# Designing a nanobody against TusB

The target was the sulfurtransferase complex subunit TusB from a Methylococcales bacterium.

Target sequence: MLHIIAQSPIDSAIFQRIGAGDDVLFLDKAVLNLLEKGLLSEVLRSLLVEYQFFALADDLDVRGISSSELLQGITVITYSDFVNLTVKNSLIQTWS

Starting nanobody, numbered sequentially along the chain: EVQLVESGGGLVQAGGSLRLSCVASGIKGEMLFMAWYRQPPGNERDWVATIFREREYYADSVKGRFTVSRDNAKNTLYLQMNSLEPEDTATYYCWDILDSIWGQGTLVTVSS

All structures and binding changes here came from a computer model's assessment of predicted interfaces, not from measurements.

## Around the three binding loops

The first candidate put tyrosine in place of Phe52 in the binder's CDR2, and it probably bound more loosely than its parent, the starting design. The phenylalanine had rested against Tyr79, Phe82 and Val83 on a target helix. The model could not place the variant reliably, so one can only infer that an added hydroxyl was awkward in these greasy surroundings.

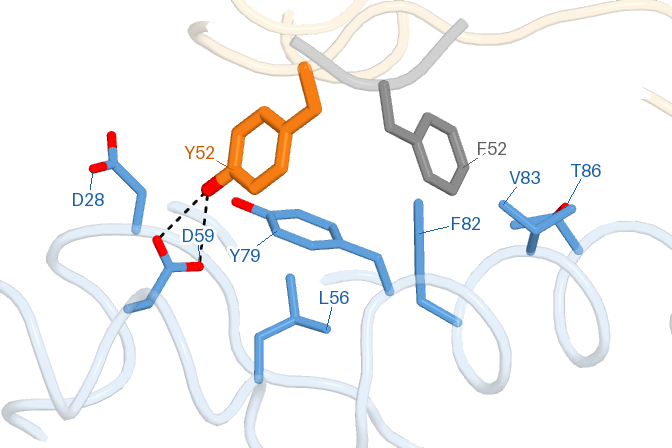
Tyrosine in place of Phe52 near the target's Tyr79, Phe82 and Val83, with the old side chain gray, the new one orange and target residues blue. In every panel, a dashed line is a polar contact in that particular model; the discussion ignores those that don't recur across predictions.

By the model's reckoning, valine in place of Ile97 in CDR3 gave a far weaker binder than the parent. The isoleucine's backbone had hydrogen-bonded to the target's Thr94, and the variant had no dependable binding position. Valine has the same backbone, so that bond does not explain the drop.

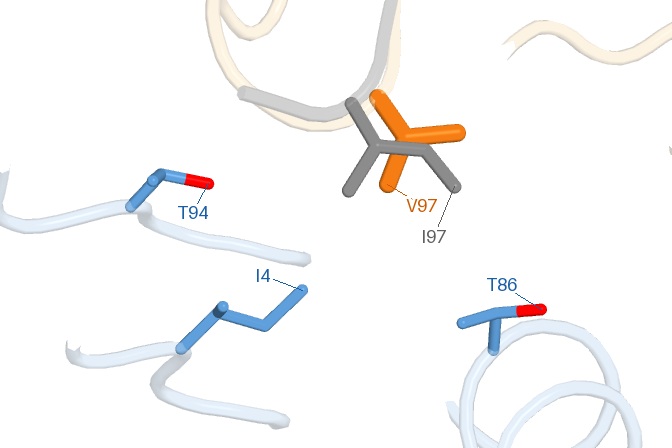
Valine in place of Ile97, with the target's Ile4, Thr86 and Thr94.

Threonine in place of Glu56 in CDR2 made for an essentially unchanged binder in the prediction. Neither side chain kept up any contact with the target, which probably made the negative charge dispensable. The parent stayed.

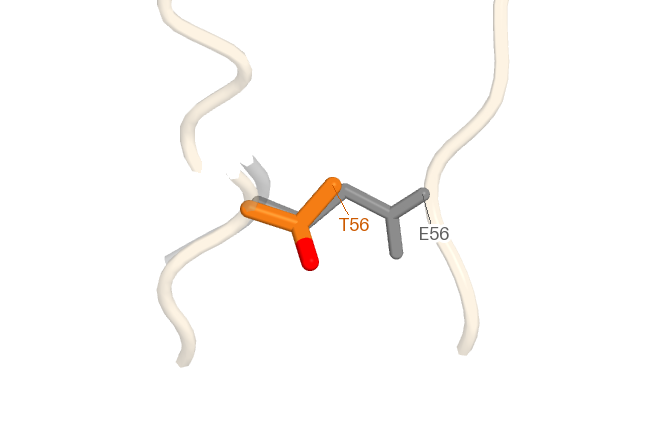
Threonine in place of Glu56, with no target residue close enough to draw.

When it came to threonine in place of Lys28 in CDR1, predicted binding stayed about where it was. This position also lay outside the interface before and after, and the mutation was not kept.

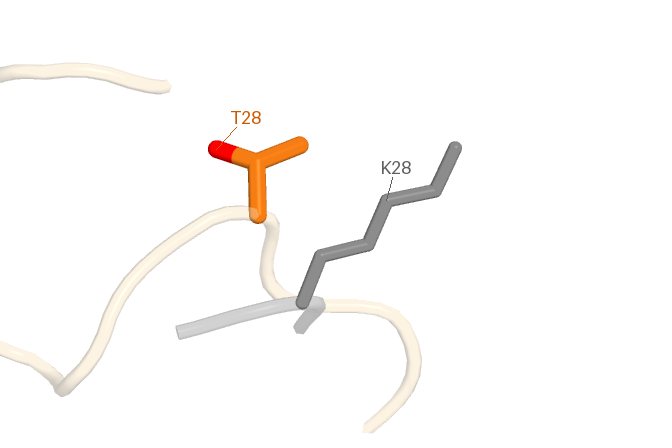
Threonine in place of Lys28, with the old binder laid onto the new pose and no target residue close enough to draw.

With methionine in place of Phe33 in CDR1, the target was expected to be held more tightly, and this candidate became the parent. The ring had touched only the target's Phe82, whereas methionine reached Val83 and Thr86 as well. A flexible hydrophobic chain may follow the helix surface better than a rigid ring.

Other contacts shifted too. The binder's Phe52 traded the target's Val83 for Leu56, its Leu98 reached the target's Leu27, and its Arg55 lost a salt bridge to the target's Asp58.

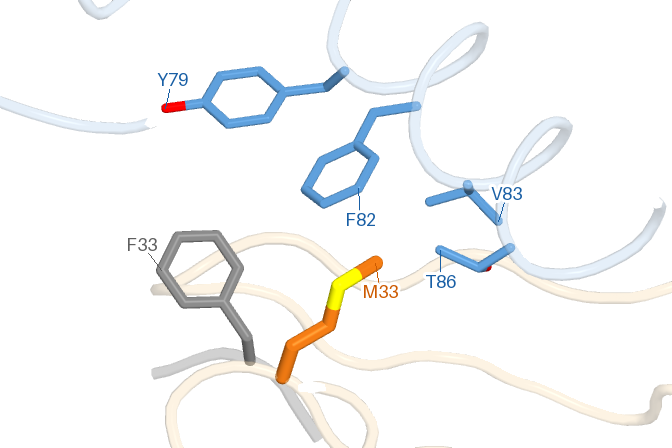
Methionine in place of Phe33, beside the target's Phe82, Val83 and Thr86.

## CDR2 and the helix face

Lysine in place of the binder's Arg53 probably left a far looser complex than the parent's. Arginine had formed salt bridges with the target's Asp58 and Asp59 while lying against Tyr79 and hydrogen-bonding to it. The lysine variant found no convincing pose. Its charge was the same, which suggested that arginine's flat tip, able to donate hydrogen bonds in several directions, mattered.

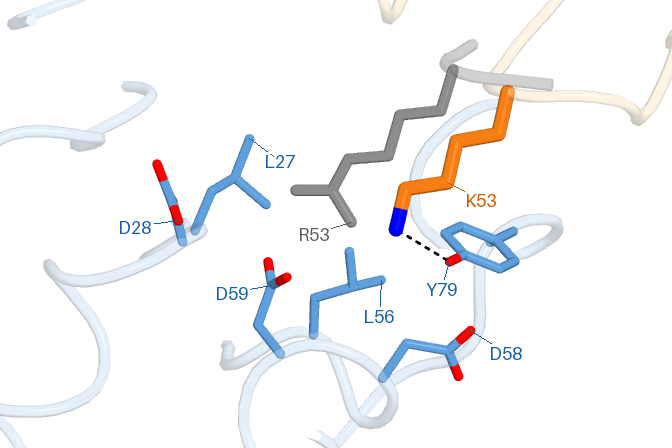
Lysine in place of Arg53, near the target's Asp58, Asp59 and Tyr79.

The candidate with tyrosine in place of the binder's Thr50 was, by the model's estimate, a much weaker binder. Threonine had sat against the target's Val83, and the variant could not be docked with any certainty. The ring may have been too bulky, though size need not be this position's only requirement.

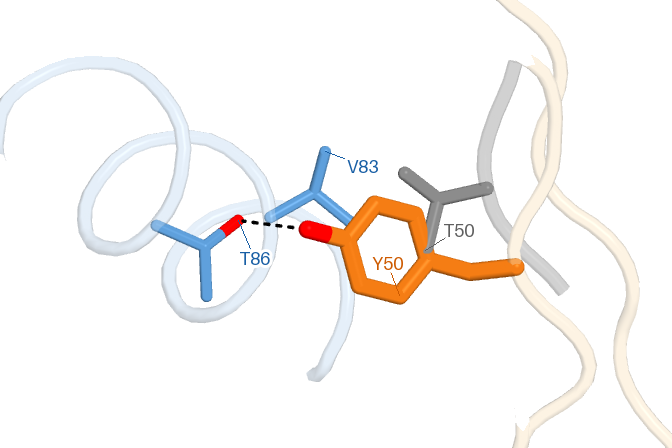
Tyrosine in place of Thr50, with the target's Val83 and Thr86.

Glycine in place of the binder's Arg55 made for a better predicted binder and was carried forward. Arginine had leaned on the target's Tyr79, while glycine made no lasting contact, and the binder's Leu98 also lost touch with the target's Leu27. These losses do not explain a gain. Possibly glycine's backbone freedom eased the turn in CDR2.

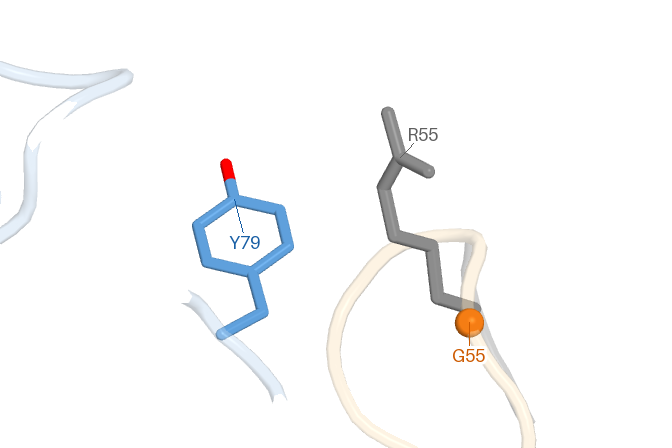
Glycine in place of Arg55, near the target's Tyr79.

## CDR3 and CDR2, from strands to helices

As for phenylalanine in place of Leu98 in CDR3, computed binding got better, and the candidate became the new parent. Leucine had touched Ile4 on a target strand and made a backbone hydrogen bond to the target's Thr94. Phenylalanine kept both and extended to the target's Leu27 and Phe82. The larger ring seemed to fill a hydrophobic patch where strand, loop and helix meet.

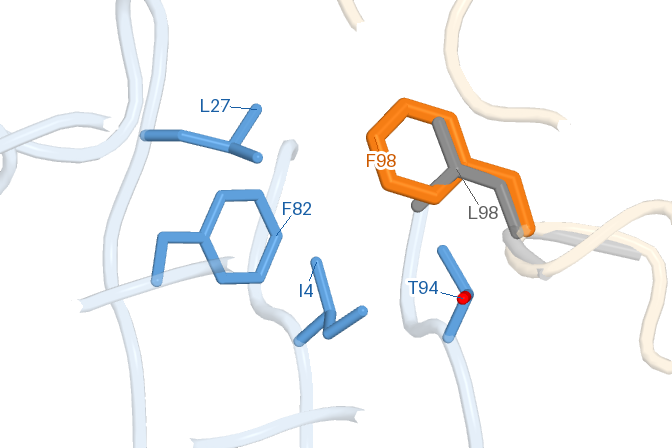
Phenylalanine in place of Leu98, among the target's Ile4, Leu27, Phe82 and Thr94.

With lysine in place of Arg53, now on this parent, the modelled grip on the target was far weaker. Lysine still lay along the target's Tyr79 but lost arginine's hydrogen bond to it and the salt bridge to the target's Asp59. Positive charge alone apparently could not reproduce that geometry.

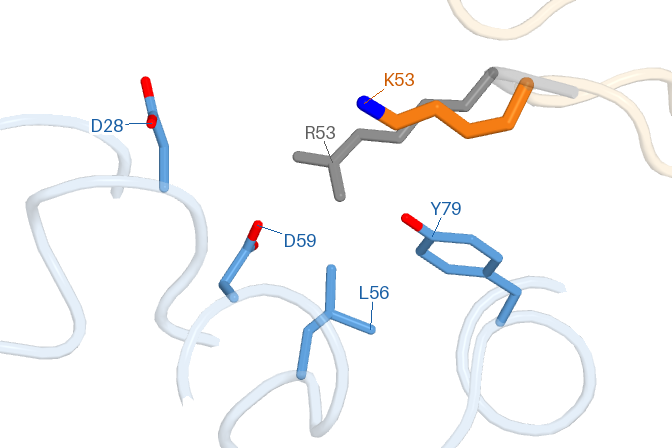
Lysine in place of Arg53, with the target's Leu56, Asp59 and Tyr79.

Serine in place of the binder's Ile97 was probably looser in its binding than the parent. In this parent, isoleucine nestled against the target's Thr86 and Ile92, whereas serine only grazed Ile92 and Thr94. The binder's Tyr57 also slipped off the target's Tyr79, and its Phe98 off the target's Phe82. Both smaller replacements pointed to a need for isoleucine's full bulk, though the contacts do not say why valine, on an earlier parent, cost more.

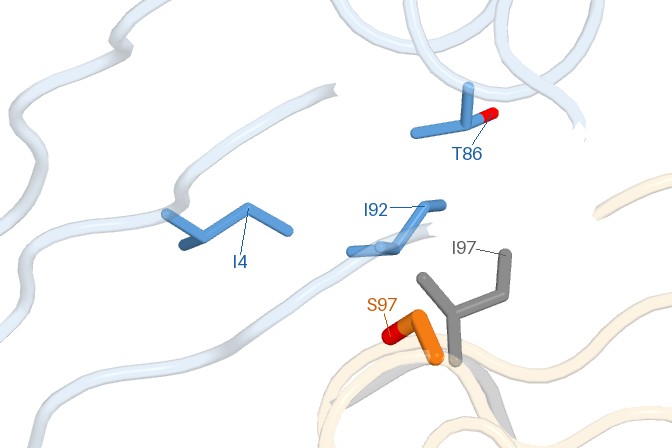
Serine in place of Ile97, near the target's Ile4, Thr86 and Ile92.

The model judged the candidate with asparagine in place of the binder's Phe52 a far weaker binder. The ring had been lodged among the target's Leu56, Tyr79 and Phe82, and no trustworthy complex emerged without it. A short polar amide is presumably a poor partner for those hydrophobic side chains.

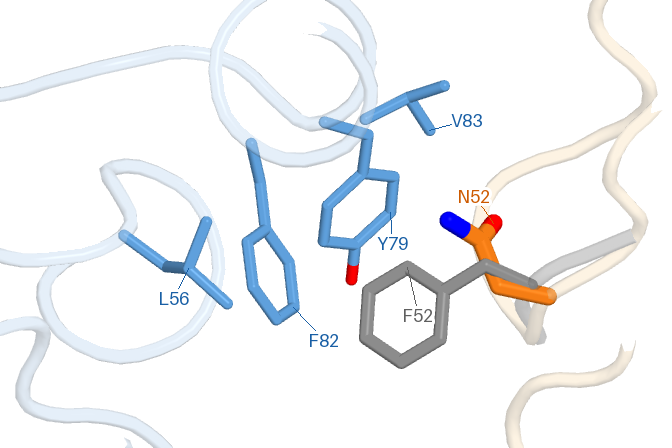
Asparagine in place of Phe52, with the variant laid onto the earlier design's pose beside the target's Leu56, Tyr79 and Phe82.

Tyrosine in place of the binder's Arg53 made for a much worse binder in the model. It still touched the target's Tyr79 but reproduced neither the hydrogen bond to it nor the salt bridge to Asp59. The binder's Met33 also lost the target's Val83 and Thr86, while its Phe98 moved from the target's Ile4 to Thr94 and Ser96. Arginine's polar contacts may therefore have helped position the whole interface.

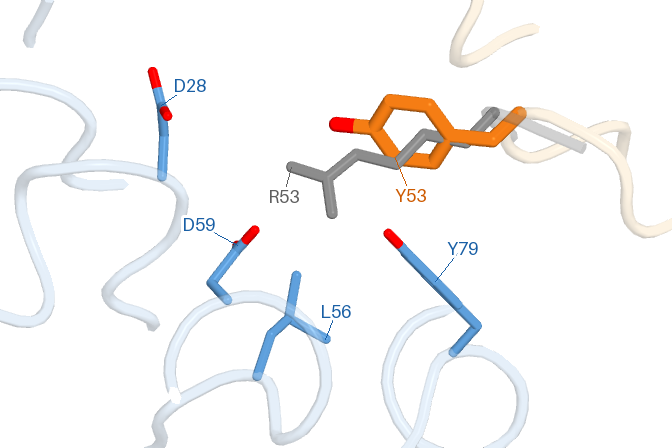
Tyrosine in place of Arg53, near the target's Asp59 and Tyr79.

When it came to phenylalanine in place of Tyr57 in CDR2, predicted binding hardly moved, and the parent was retained. Either ring covered the target's Tyr79, Ser80 and Val83, so the hydroxyl seemed to contribute little.

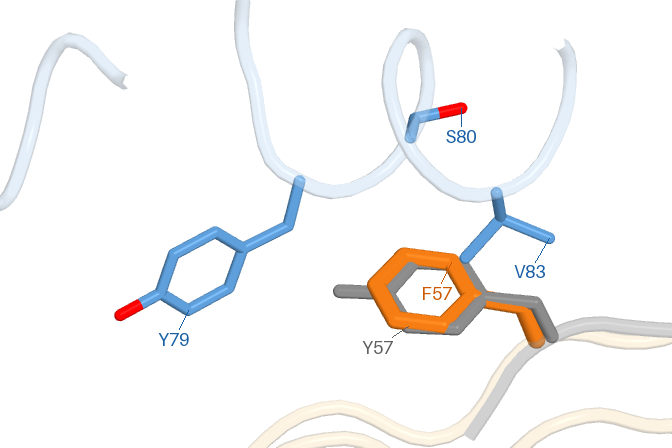
Phenylalanine in place of Tyr57, against the target's Tyr79, Ser80 and Val83.

With proline in place of Ser100 in CDR3, the target was expected to be held more weakly. Serine had hydrogen-bonded to the backbone of the target's Ile92, which proline merely brushed. Proline has no hydrogen bond donor and stiffens a loop, and either could have contributed.

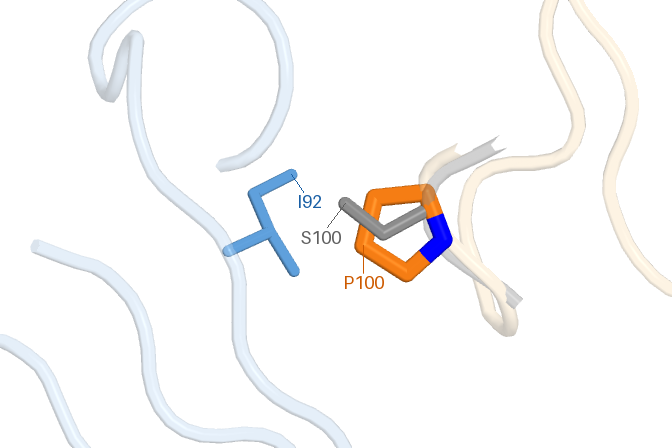
Proline in place of Ser100, beside the target's Ile92.

Threonine in place of the binder's Phe98 probably bound far more loosely than the parent. The backbone hydrogen bond to the target's Thr94 survived, but the side-chain contacts with Ile4, Leu27 and Phe82 vanished. Across threonine, leucine and phenylalanine, predicted binding appeared to follow how much of that patch was covered.

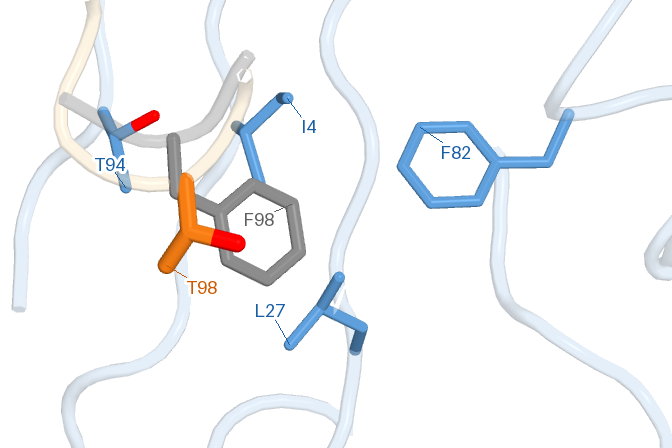
Threonine in place of Phe98, with the target's Ile4, Leu27, Phe82 and Thr94.

## The CDR2 contacts around the target's Tyr79 and Val83

By the model's reckoning, valine in place of the binder's Thr50 gave a much weaker binder. Threonine had touched the target's Val83, and the variant's placement was uncertain. Valine is nearly the same size and shape, so bulk could not account for both this result and tyrosine's. Threonine's hydroxyl may have supported the binder's own structure, but the contacts leave that open.

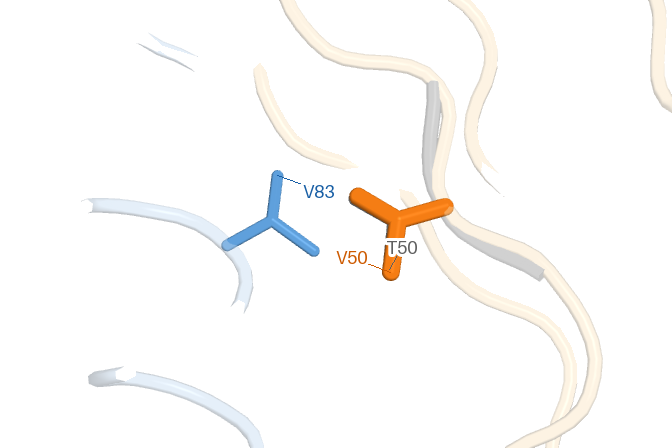
Valine in place of Thr50, with the variant laid onto the earlier design's pose near the target's Val83.

Asparagine in place of the binder's Arg53 made for a far worse predicted binder. It kept a hydrogen bond to the target's Tyr79 but lost the packing against that ring and the salt bridge to Asp59. The binder's Phe52 also left the target's Leu56. Like lysine and tyrosine, asparagine seemed to do only part of arginine's job.

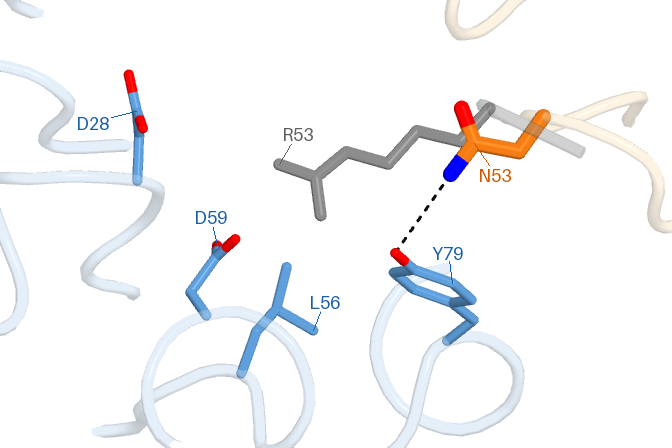
Asparagine in place of Arg53, near the target's Leu56, Asp59 and Tyr79.

As for alanine in place of the binder's Phe52, computed binding got much worse. Alanine still touched the target's Tyr79 but no longer reached Leu56 or Phe82. The binder's Arg53 lost its salt bridge and hydrogen bond, and its Tyr57 came off the target's Tyr79, although its Glu54 gained a contact there. The ring thus appeared to hold its neighbors in place as well as bury hydrophobic surface.

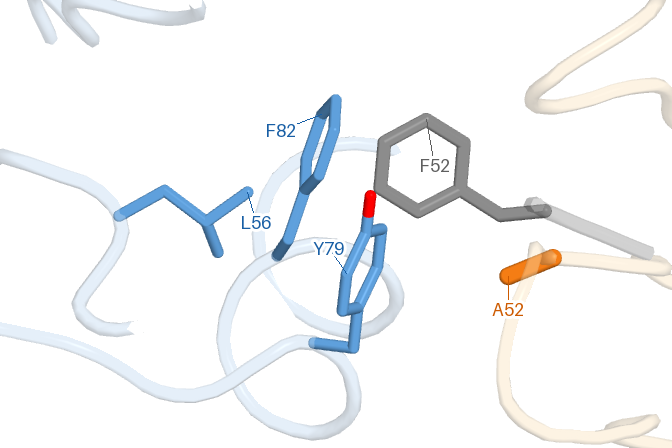
Alanine in place of Phe52, with the target's Leu56, Tyr79 and Phe82.

## The whole interface

The best design carried methionine in place of Phe33, glycine in place of Arg55 and phenylalanine in place of Leu98. It was predicted to bind far better than the starting nanobody, with a confidently modelled interface.

Final sequence: EVQLVESGGGLVQAGGSLRLSCVASGIKGEMLMMAWYRQPPGNERDWVATIFREGEYYADSVKGRFTVSRDNAKNTLYLQMNSLEPEDTATYYCWDIFDSIWGQGTLVTVSS

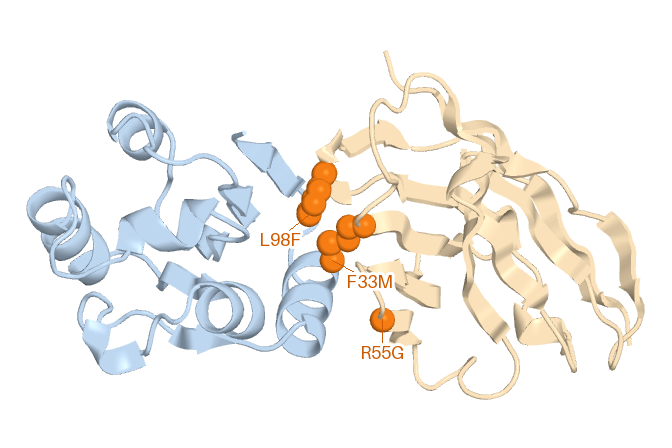
The final complex, with the target pale blue, the binder pale orange and the side chains that differ from the start as orange spheres.

The predictions favored hydrophobic cover for the target's helix from Tyr79 to Val87. On the binder, that meant flexible methionine at 33, an unadorned phenyl ring at 52, threonine at 50 and either tyrosine or phenylalanine at 57. Trp47 also contributed, though it was never varied. Binder position 53 called for arginine, which tied the target's Asp59 to its Tyr79, while nearby 55 did better as glycine.

Along the target's strands, the model preferred isoleucine at binder position 97, a large hydrophobic ring at 98 to span the target's Ile4, Leu27 and Phe82, and a hydrogen bond donor such as serine at 100. The binder's Trp95, also untested, lay against the target's Ile92.

The predictions argued against replacing Arg53, shrinking the binder's side chains at 52, 97 or 98, adding polarity at 52, or putting proline at 100. Even conservative swaps at 50, 53 and 97 were costly in the model, whereas the mutations at 28 and 56, away from the target, made little difference.